The target was the ribonuclease VapC from the Terrabacteria group.

Target sequence: MTRHLLDVNVVIALIDPLHVHHERAHAWFATRDAPWCTSPTVQNGVVRVVSHPKYPNTQPAPTVIASLASLAAQPDHEFLPDSVSLLDASVHTERLLASSQVTDTYLLHLAASYEARLATFDTRIVTAAVPSGAEVVFAIP

Starting antibody Fv, with heavy (HC) and light (LC) chains each numbered sequentially: VH: QVQLQESGPGLVKPSETLSLTCTVSGFTHPLFVVHWVRQAPGKGLEWLGVISRFGTMGYNTPFTSRLTISVDTSKNQFSLKLSSVTAADTAVYYCARNSSVEGVHWGQGTLVTVSS VL: EIVLTQSPDFQSVTPKEKVTITCRASQSVGNDLHWYQQKPDQSPKLLIKHATTLQSGIPSRFSGSGSGTDFTLTINSLEAEDAATYYCQQTYSGNITFGQGTKLEIK

This is the structural model for those sequences.
Amino acid sequence: MTRHLLDVNVVIALIDPLHVHHERAHAWFATRDAPWCTSPTVQNGVVRVVSHPKYPNTQPAPTVIASLASLAAQPDHEFLPDSVSLLDASVHTERLLASSQVTDTYLLHLAASYEARLATFDTRIVTAAVPSGAEVVFAIP
Amino acid sequence: QVQLQESGPGLVKPSETLSLTCTVSGFTHPLFVVHWVRQAPGKGLEWLGVISRFGTMGYNTPFTSRLTISVDTSKNQFSLKLSSVTAADTAVYYCARNSSVEGVHWGQGTLVTVSS
Amino acid sequence: EIVLTQSPDFQSVTPKEKVTITCRASQSVGNDLHWYQQKPDQSPKLLIKHATTLQSGIPSRFSGSGSGTDFTLTINSLEAEDAATYYCQQTYSGNITFGQGTKLEIK
């Protein structure tokens, strides 16, 4: 069973009951058949986004951290250290064309390094900078 | 069988805090959210807010200053507190569980009257 | 806030007739529009999820259609037990809201 590293938006959708993809994320998570993973980049990204004043259903950072801890206590969670870098020679940085692609490219690279897949809502993730990156993407149904 | 039971005082004095509890039992899938909805006599449904089992909540905008929703996960007990109540807060209060796997279940509702 | 406006507010109908209830959203809600039935002195019951998905245990005479801003609940061949108030609900994002309700009575 290939593990799933959850991207930032998938984790946000799991913890925020008003998120547009909340039901979609929960339906998948409830029936998952493999371990699920978060990394410090994902955890910190969730806290930063949800605690931002302009996030529609914003929450204080301590509340977001507590909710994230509660989610991580669910069965089969695996913590993945941020053990790779966009500076690695294997990353085709010339194909990284916009600042909006940076986190996704990093998370694809991280998932690939652990032989995991990156679970995401976005089937249009740009994968070109990560070798075999398209095979790493898991689109949540 | 998923069951939701609202409980709390049926009468609350103006300016005080309305406090209700919803106890959820009989579920097999532990990931769900609980909504609070109220209905004034003869009126329609009004969403108050929602909370996940993880403790992250969302409130209907007019209530953000008066409403607190919380959860005690060890008891599967969801609480609602509405401060500074007036007669306009007289309503039947419902809790509803939404689970992507087990569907939507409503409690029977509890009438709260705000009166001197 | 997304306002849901139902039409009509009230309708008196003869059994076996087709009934159509509409719900218009003040902005697009995609397909995140749901239909509830509330019989007198009962809790609301979910009929249709995501505009068109009939819930388990709901009679096939109920159907939903629409997307974006315009949605319809249809009862094909009304039964006496369908006398109730019907609400649309949107869950797109932000505040969750209900329509004002449509009361159906039997002639």

All structures and outcomes were computed, and none was confirmed by experiment.

The first mutant, HC S100→V, was strongly favored by the calculation. In CDR-H3, the serine had rested against H26 and A27 of a target helix. Valine kept the contact with H26 and lay against E23 in place of A27. Its branched, nonpolar side chain probably covered this face of the helix better than a small hydroxyl group, which is costly to withdraw from water. This mutant became the working design.

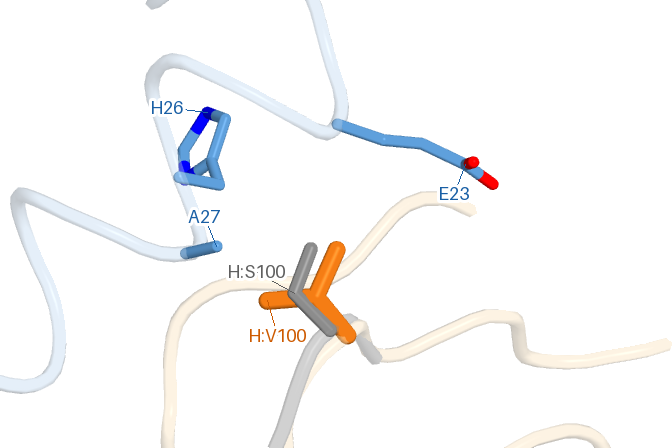
HC S100→V, with the old side chain in gray, the new one in orange, and target residues E23, H26 and A27 in blue. In every panel, a dashed line is a polar contact in that particular model; the discussion ignores those that don't recur across predictions.

The calculation strongly disfavored HC I51→V/F54→N/M57→H, a set of mutations in CDR-H2. HC F54 had spread over target residues L14, I15, S67, S70, L71 and Q74, whereas asparagine reached only S67, keeping the backbone hydrogen bond there. HC H57 preserved its backbone bonds to target N57 and Q59 and added a side-chain bond to Q59, while HC position 51 made no lasting contact in either form. Nearby, HC T56 lost its contact with target P17 and its side-chain bond to S67. Removal of the aromatic ring seemed the likeliest cause, although this mutant did not isolate it.

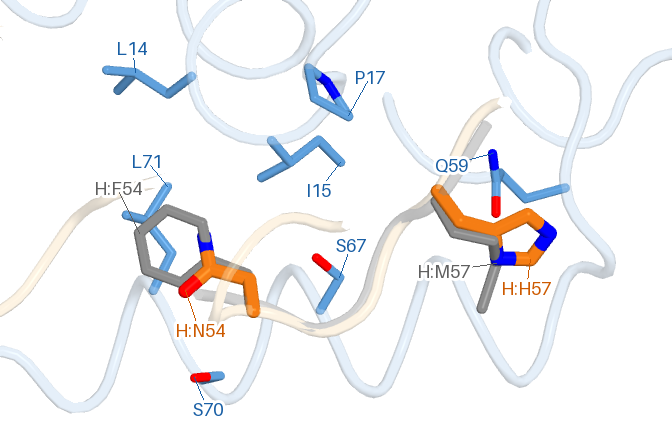
HC F54→N/M57→H beside target residues L14, I15, P17, Q59, S67, S70 and L71.

Made alone, HC F54→N was also strongly disfavored. The mutant could not be placed reliably on the target, so its new contacts were unknown. This one substitution was nevertheless enough for a large loss in predicted binding, presumably because a short polar amide could not replace a phenyl ring over target L14, I15 and L71.

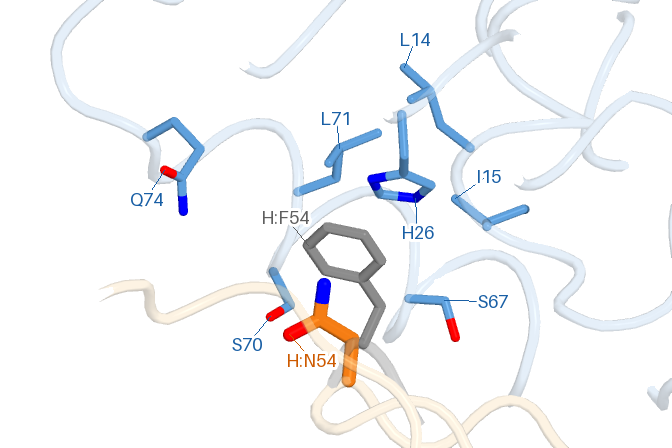
HC F54→N with target residues L14, I15, S67, S70, L71 and Q74.

For HC S52→I/HC R53→E/LC K49→H, the calculation came out strongly against the mutant. HC S52 had sat against target P17, but the larger isoleucine only grazed that residue and its surroundings. HC E53 gave up the arginine's marginal contact with target S70. In the LC framework, histidine lost the salt bridge that K49 had made to target E23, and LC D32 now lay close to that glutamate, acid facing acid. HC F54 also lost its backbone bond to target S67, and HC V100 its contact with E23. Both the altered charges and a disturbed CDR-H2 may have contributed.

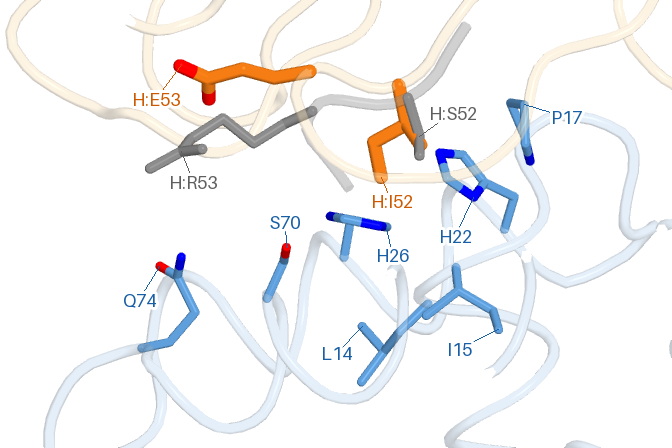
HC S52→I/R53→E near target residues L14, I15, P17, H22, H26 and S70.

The single mutation HC S52→N was disfavored. Asparagine formed a hydrogen bond to the backbone of target I15 but gave up the serine's contact with P17. Elsewhere, HC V33 parted from target H22, and HC F54 from target Q74. These losses suggested that a larger side chain at this position unsettled its neighbors by more than the new bond could repay.

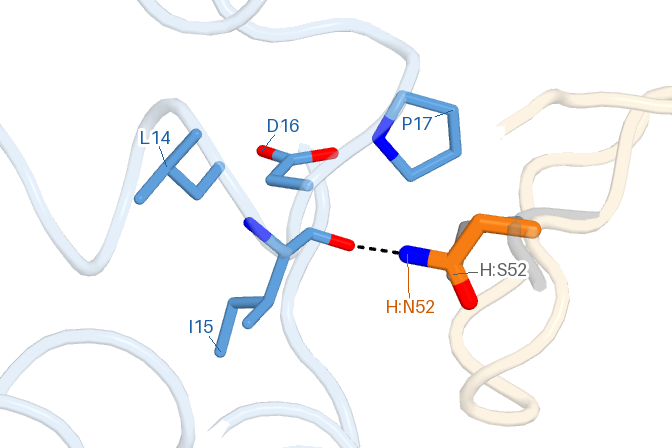
HC S52→N alongside target residues L14, I15, D16 and P17.

HC V33→D/LC G94→N was favored by the calculation and became the working design. In CDR-H1, valine had simply touched target H22. Aspartate kept that contact, added a hydrogen bond to the histidine and reached P17 as well; a carboxylate is a good acceptor for an imidazole NH. In CDR-L3, asparagine supplied a side chain to lie against target L18, which glycine had hardly reached. HC V100 gained contact with target A27, while HC F54 lost I15. Since both mutations added contacts, neither could take the credit alone.

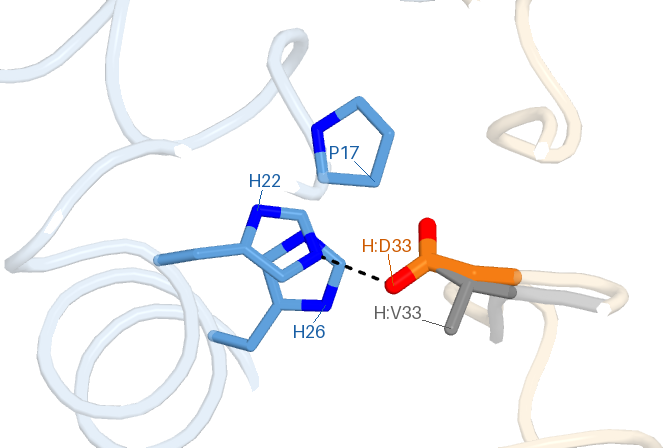
HC V33→D with target residues P17, H22 and H26.

The calculation was indifferent to HC T56→N. Like threonine, asparagine lay against target I15 and Q59 and hydrogen-bonded to S67 through both backbone and side chain. It lost the contact with target P17, while HC F54 recovered I15. The two small polar residues appeared to do much the same job in CDR-H2, and the working design kept threonine.

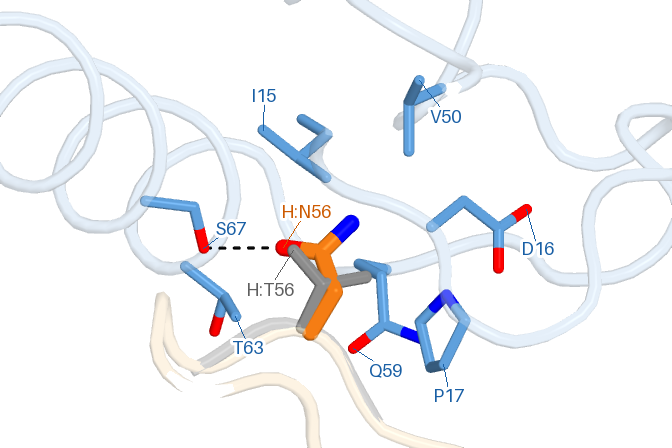
HC T56→N among target residues I15, D16, P17, Q59 and S67.

HC D33→N/S52→T/V100→I was disfavored by a wide margin. HC N33 still hydrogen-bonded to target H22, but it lacked the charge and no longer touched P17. HC T52 stayed against target P17 and lost the bond to the I15 backbone that serine made in the working design, although HC T56 gained such a bond. HC I100 retained target H26 and A27 but left E23. Each substitution was conservative, yet each shed an interaction, and the small losses may have added up.

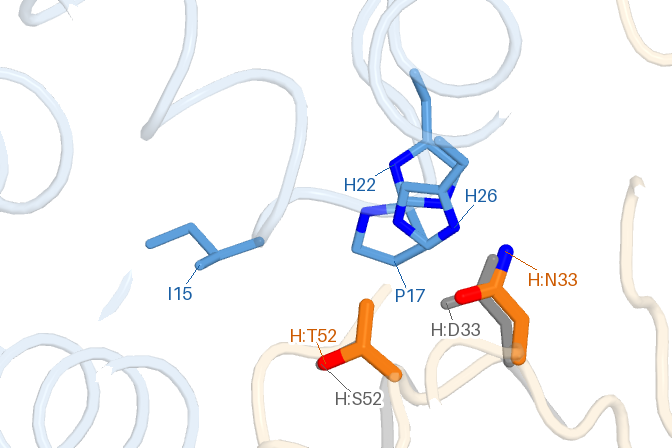
HC D33→N/S52→T beside target residues I15, P17, H22 and H26.

The calculation favored HC T56→I/HC M57→A/LC I96→H. HC I56 gave up threonine's hydrogen bonds to target S67 and instead fitted against I15, D16, P17, Q59 and S67, while HC F54 regained I15. HC A57 held the same bonds to target N57 and Q59 as methionine had, since these came from the binder's backbone and needed no long side chain. In CDR-L3, histidine settled against target L18, which isoleucine had only brushed. Broader surface contact plausibly outweighed the lost hydrogen bonds, though the contributions were not separated. All three mutations entered the working design.

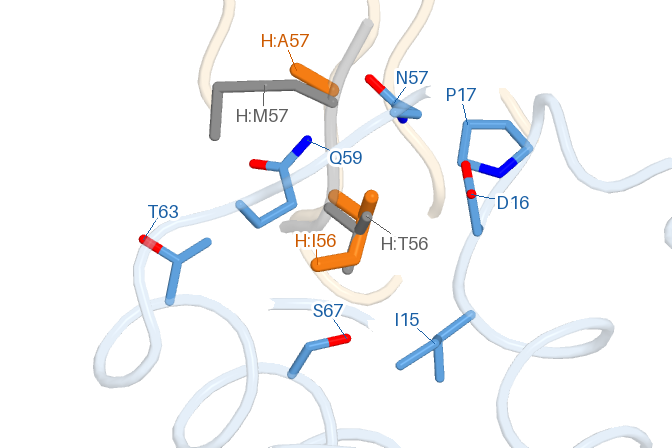
HC T56→I/M57→A with target residues I15, D16, P17, N57, Q59 and S67.

HC I56→W/A57→N was disfavored. Tryptophan lost target S67 but extended to target V50 and V64, and it hydrogen-bonded to D16 and the backbone of N57 on the target. The new HC asparagine kept the backbone bonds at its position and added a side-chain bond to target Q59. These richer contacts did not explain the result. Crowding by the indole or the cost of burying polar groups may have offset them.

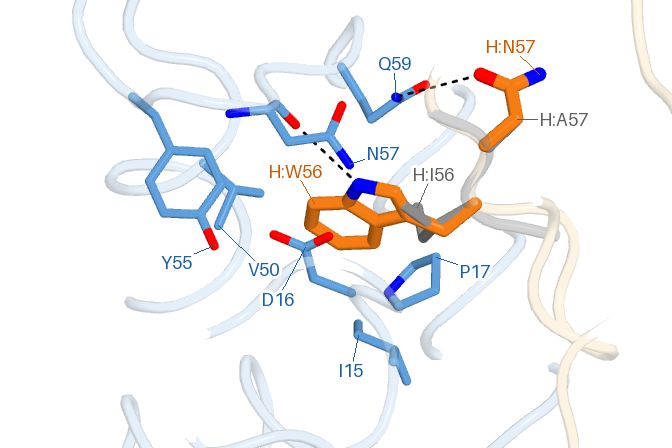
HC I56→W/A57→N among target residues I15, D16, P17, V50, N57 and Q59.

LC H96→Y was neither favored nor disfavored. Tyrosine rested against target L18 as histidine had, and its hydroxyl found no new partner on the target. Either flat ring seemed an adequate cover for the leucine, so the working design was unchanged.

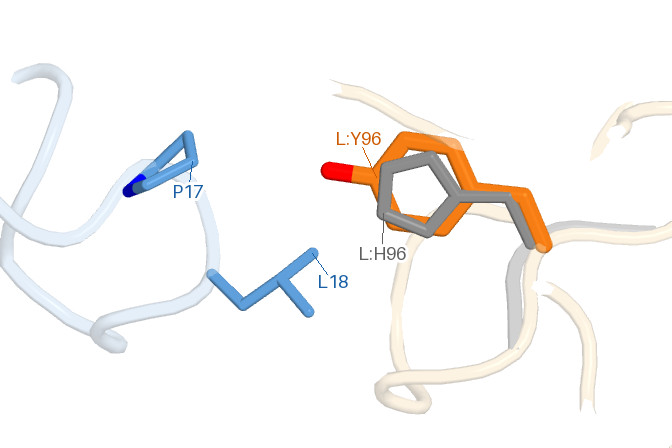
LC H96→Y next to target residues P17 and L18.

The calculation disfavored HC D33→F. Phenylalanine maintained contact with target P17 and H22 and extended to H26, but it could not reproduce aspartate's hydrogen bond to H22. Because the mutation was made alone, it showed a preference for aspartate over the larger ring, probably because a polar partner suited the histidine better than extra nonpolar surface did.

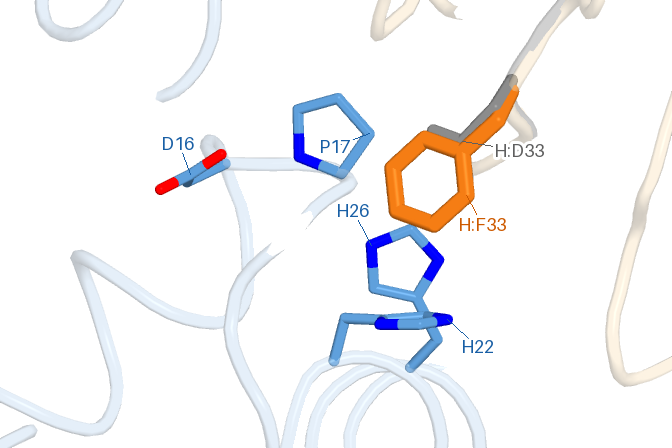
HC D33→F with target residues D16, P17, H22 and H26.

HC L31→T/N98→R made no appreciable difference to the calculation. In CDR-H1, leucine had leaned on target H26 and F29, whereas threonine only skimmed H26 and Q74. In CDR-H3, arginine turned a marginal contact with target E23 into a salt bridge. HC W47 also gained target L18, and HC D33 lost P17. The new ion pair may have balanced the lost nonpolar contact, or both may have mattered little. Neither mutation was kept.

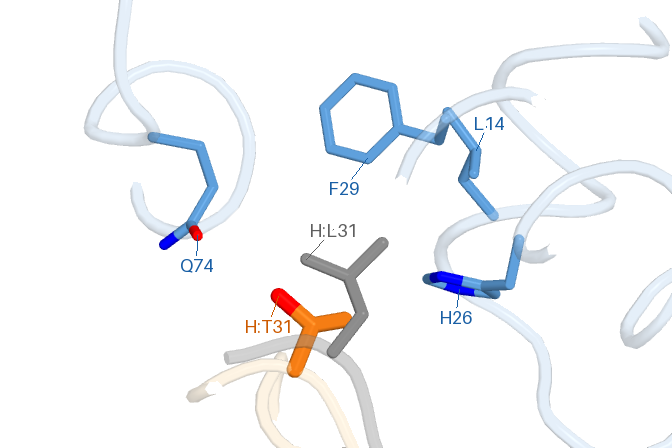
HC L31→T near target residues L14, H26, F29 and Q74.

With HC P30→T/LC N94→S, the calculation again showed no preference. In CDR-H1, threonine formed a hydrogen bond to target Q74, which proline had scarcely touched. LC S94 lay against target L18 as asparagine had, and HC D33 lost its contact with P17. A hydrogen bond often gains little when both partners could bond to water instead, which may have been the case here. The working design stayed as it was.

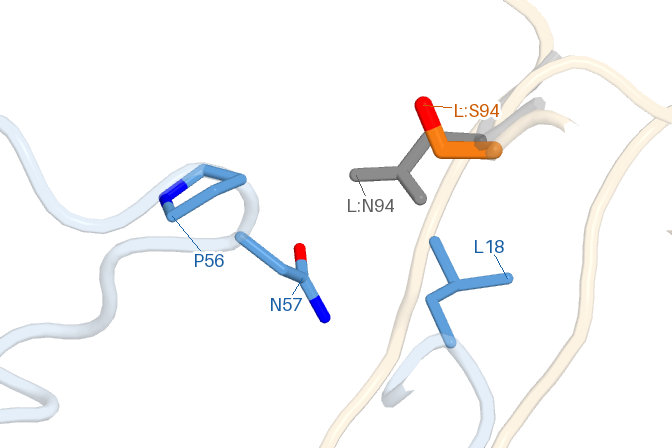
LC N94→S beside target residues L18, P56 and N57.

HC D33→T/V100→I was disfavored by the calculation. Threonine still touched target H22 but lost both the hydrogen bond to it and the contact with P17. Isoleucine met the same target residues as valine, namely E23, H26 and A27. The contacts therefore pointed toward HC position 33, in keeping with the phenylalanine mutant, although a penalty for the bulkier HC I100 could not be excluded.

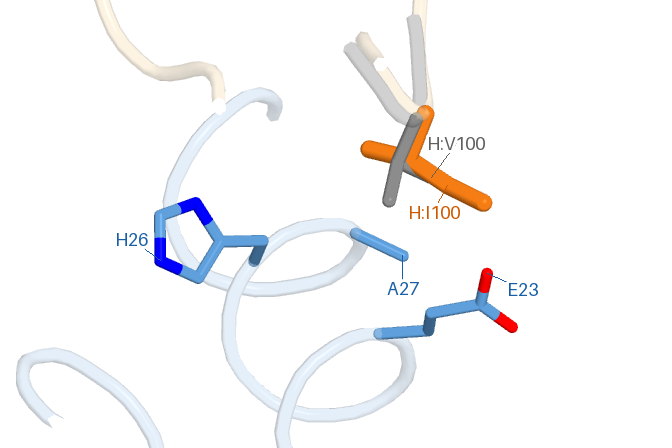
HC V100→I with target residues E23, H26 and A27.

The best design overall carried HC V33→D/T56→I/M57→A/S100→V and LC G94→N/I96→H. The calculation strongly favored it over the starting design, and its interface was predicted with confidence.

Final sequence: VH: QVQLQESGPGLVKPSETLSLTCTVSGFTHPLFDVHWVRQAPGKGLEWLGVISRFGIAGYNTPFTSRLTISVDTSKNQFSLKLSSVTAADTAVYYCARNSVVEGVHWGQGTLVTVSS VL: EIVLTQSPDFQSVTPKEKVTITCRASQSVGNDLHWYQQKPDQSPKLLIKHATTLQSGIPSRFSGSGSGTDFTLTINSLEAEDAATYYCQQTYSNNHTFGQGTKLEIK

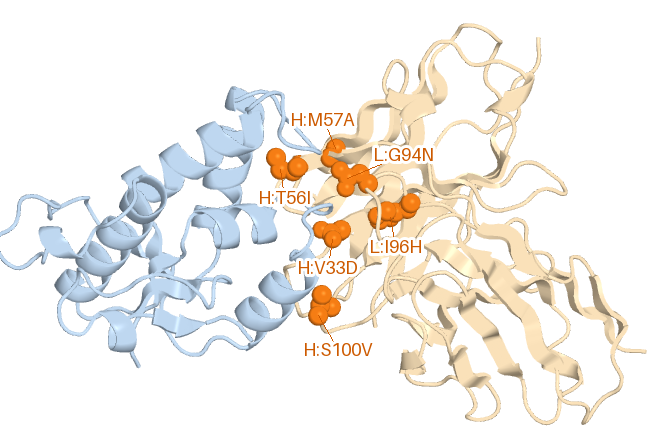
The whole final complex, with the target in pale blue, the binder in pale orange and the side chains that differ from the start as orange spheres.

Taken together, the predictions favored a binder anchored through CDR-H2. They called for a large nonpolar ring at HC 54, against target I15, S70, L71 and Q74, and a small serine at HC 52, beside target P17 and the I15 backbone. The preferred combination placed isoleucine at HC 56 and alanine at HC 57, where the binder's backbone supplied the bonds to target N57 and Q59. Along the target helix bearing H22, E23, H26 and A27, the predictions favored aspartate at HC 33 as a partner for H22 and a compact, nonpolar valine at HC 100, with LC K49 and LC H50 meeting the charge of E23. Target L18 seemed less selective, accepting histidine or tyrosine at LC 96 and asparagine or serine at LC 94.

The changes to avoid were a small polar residue at HC 54, a larger residue at HC 52 and replacement of the aspartate at HC 33. Tryptophan at HC 56, isoleucine at HC 100 and loss of the LC K49 salt bridge were also suspect, although each appeared only alongside other mutations. Additional hydrogen bonds and salt bridges did not reliably improve predicted binding, which appeared to depend more on a side chain of the right size and polarity at each of these positions.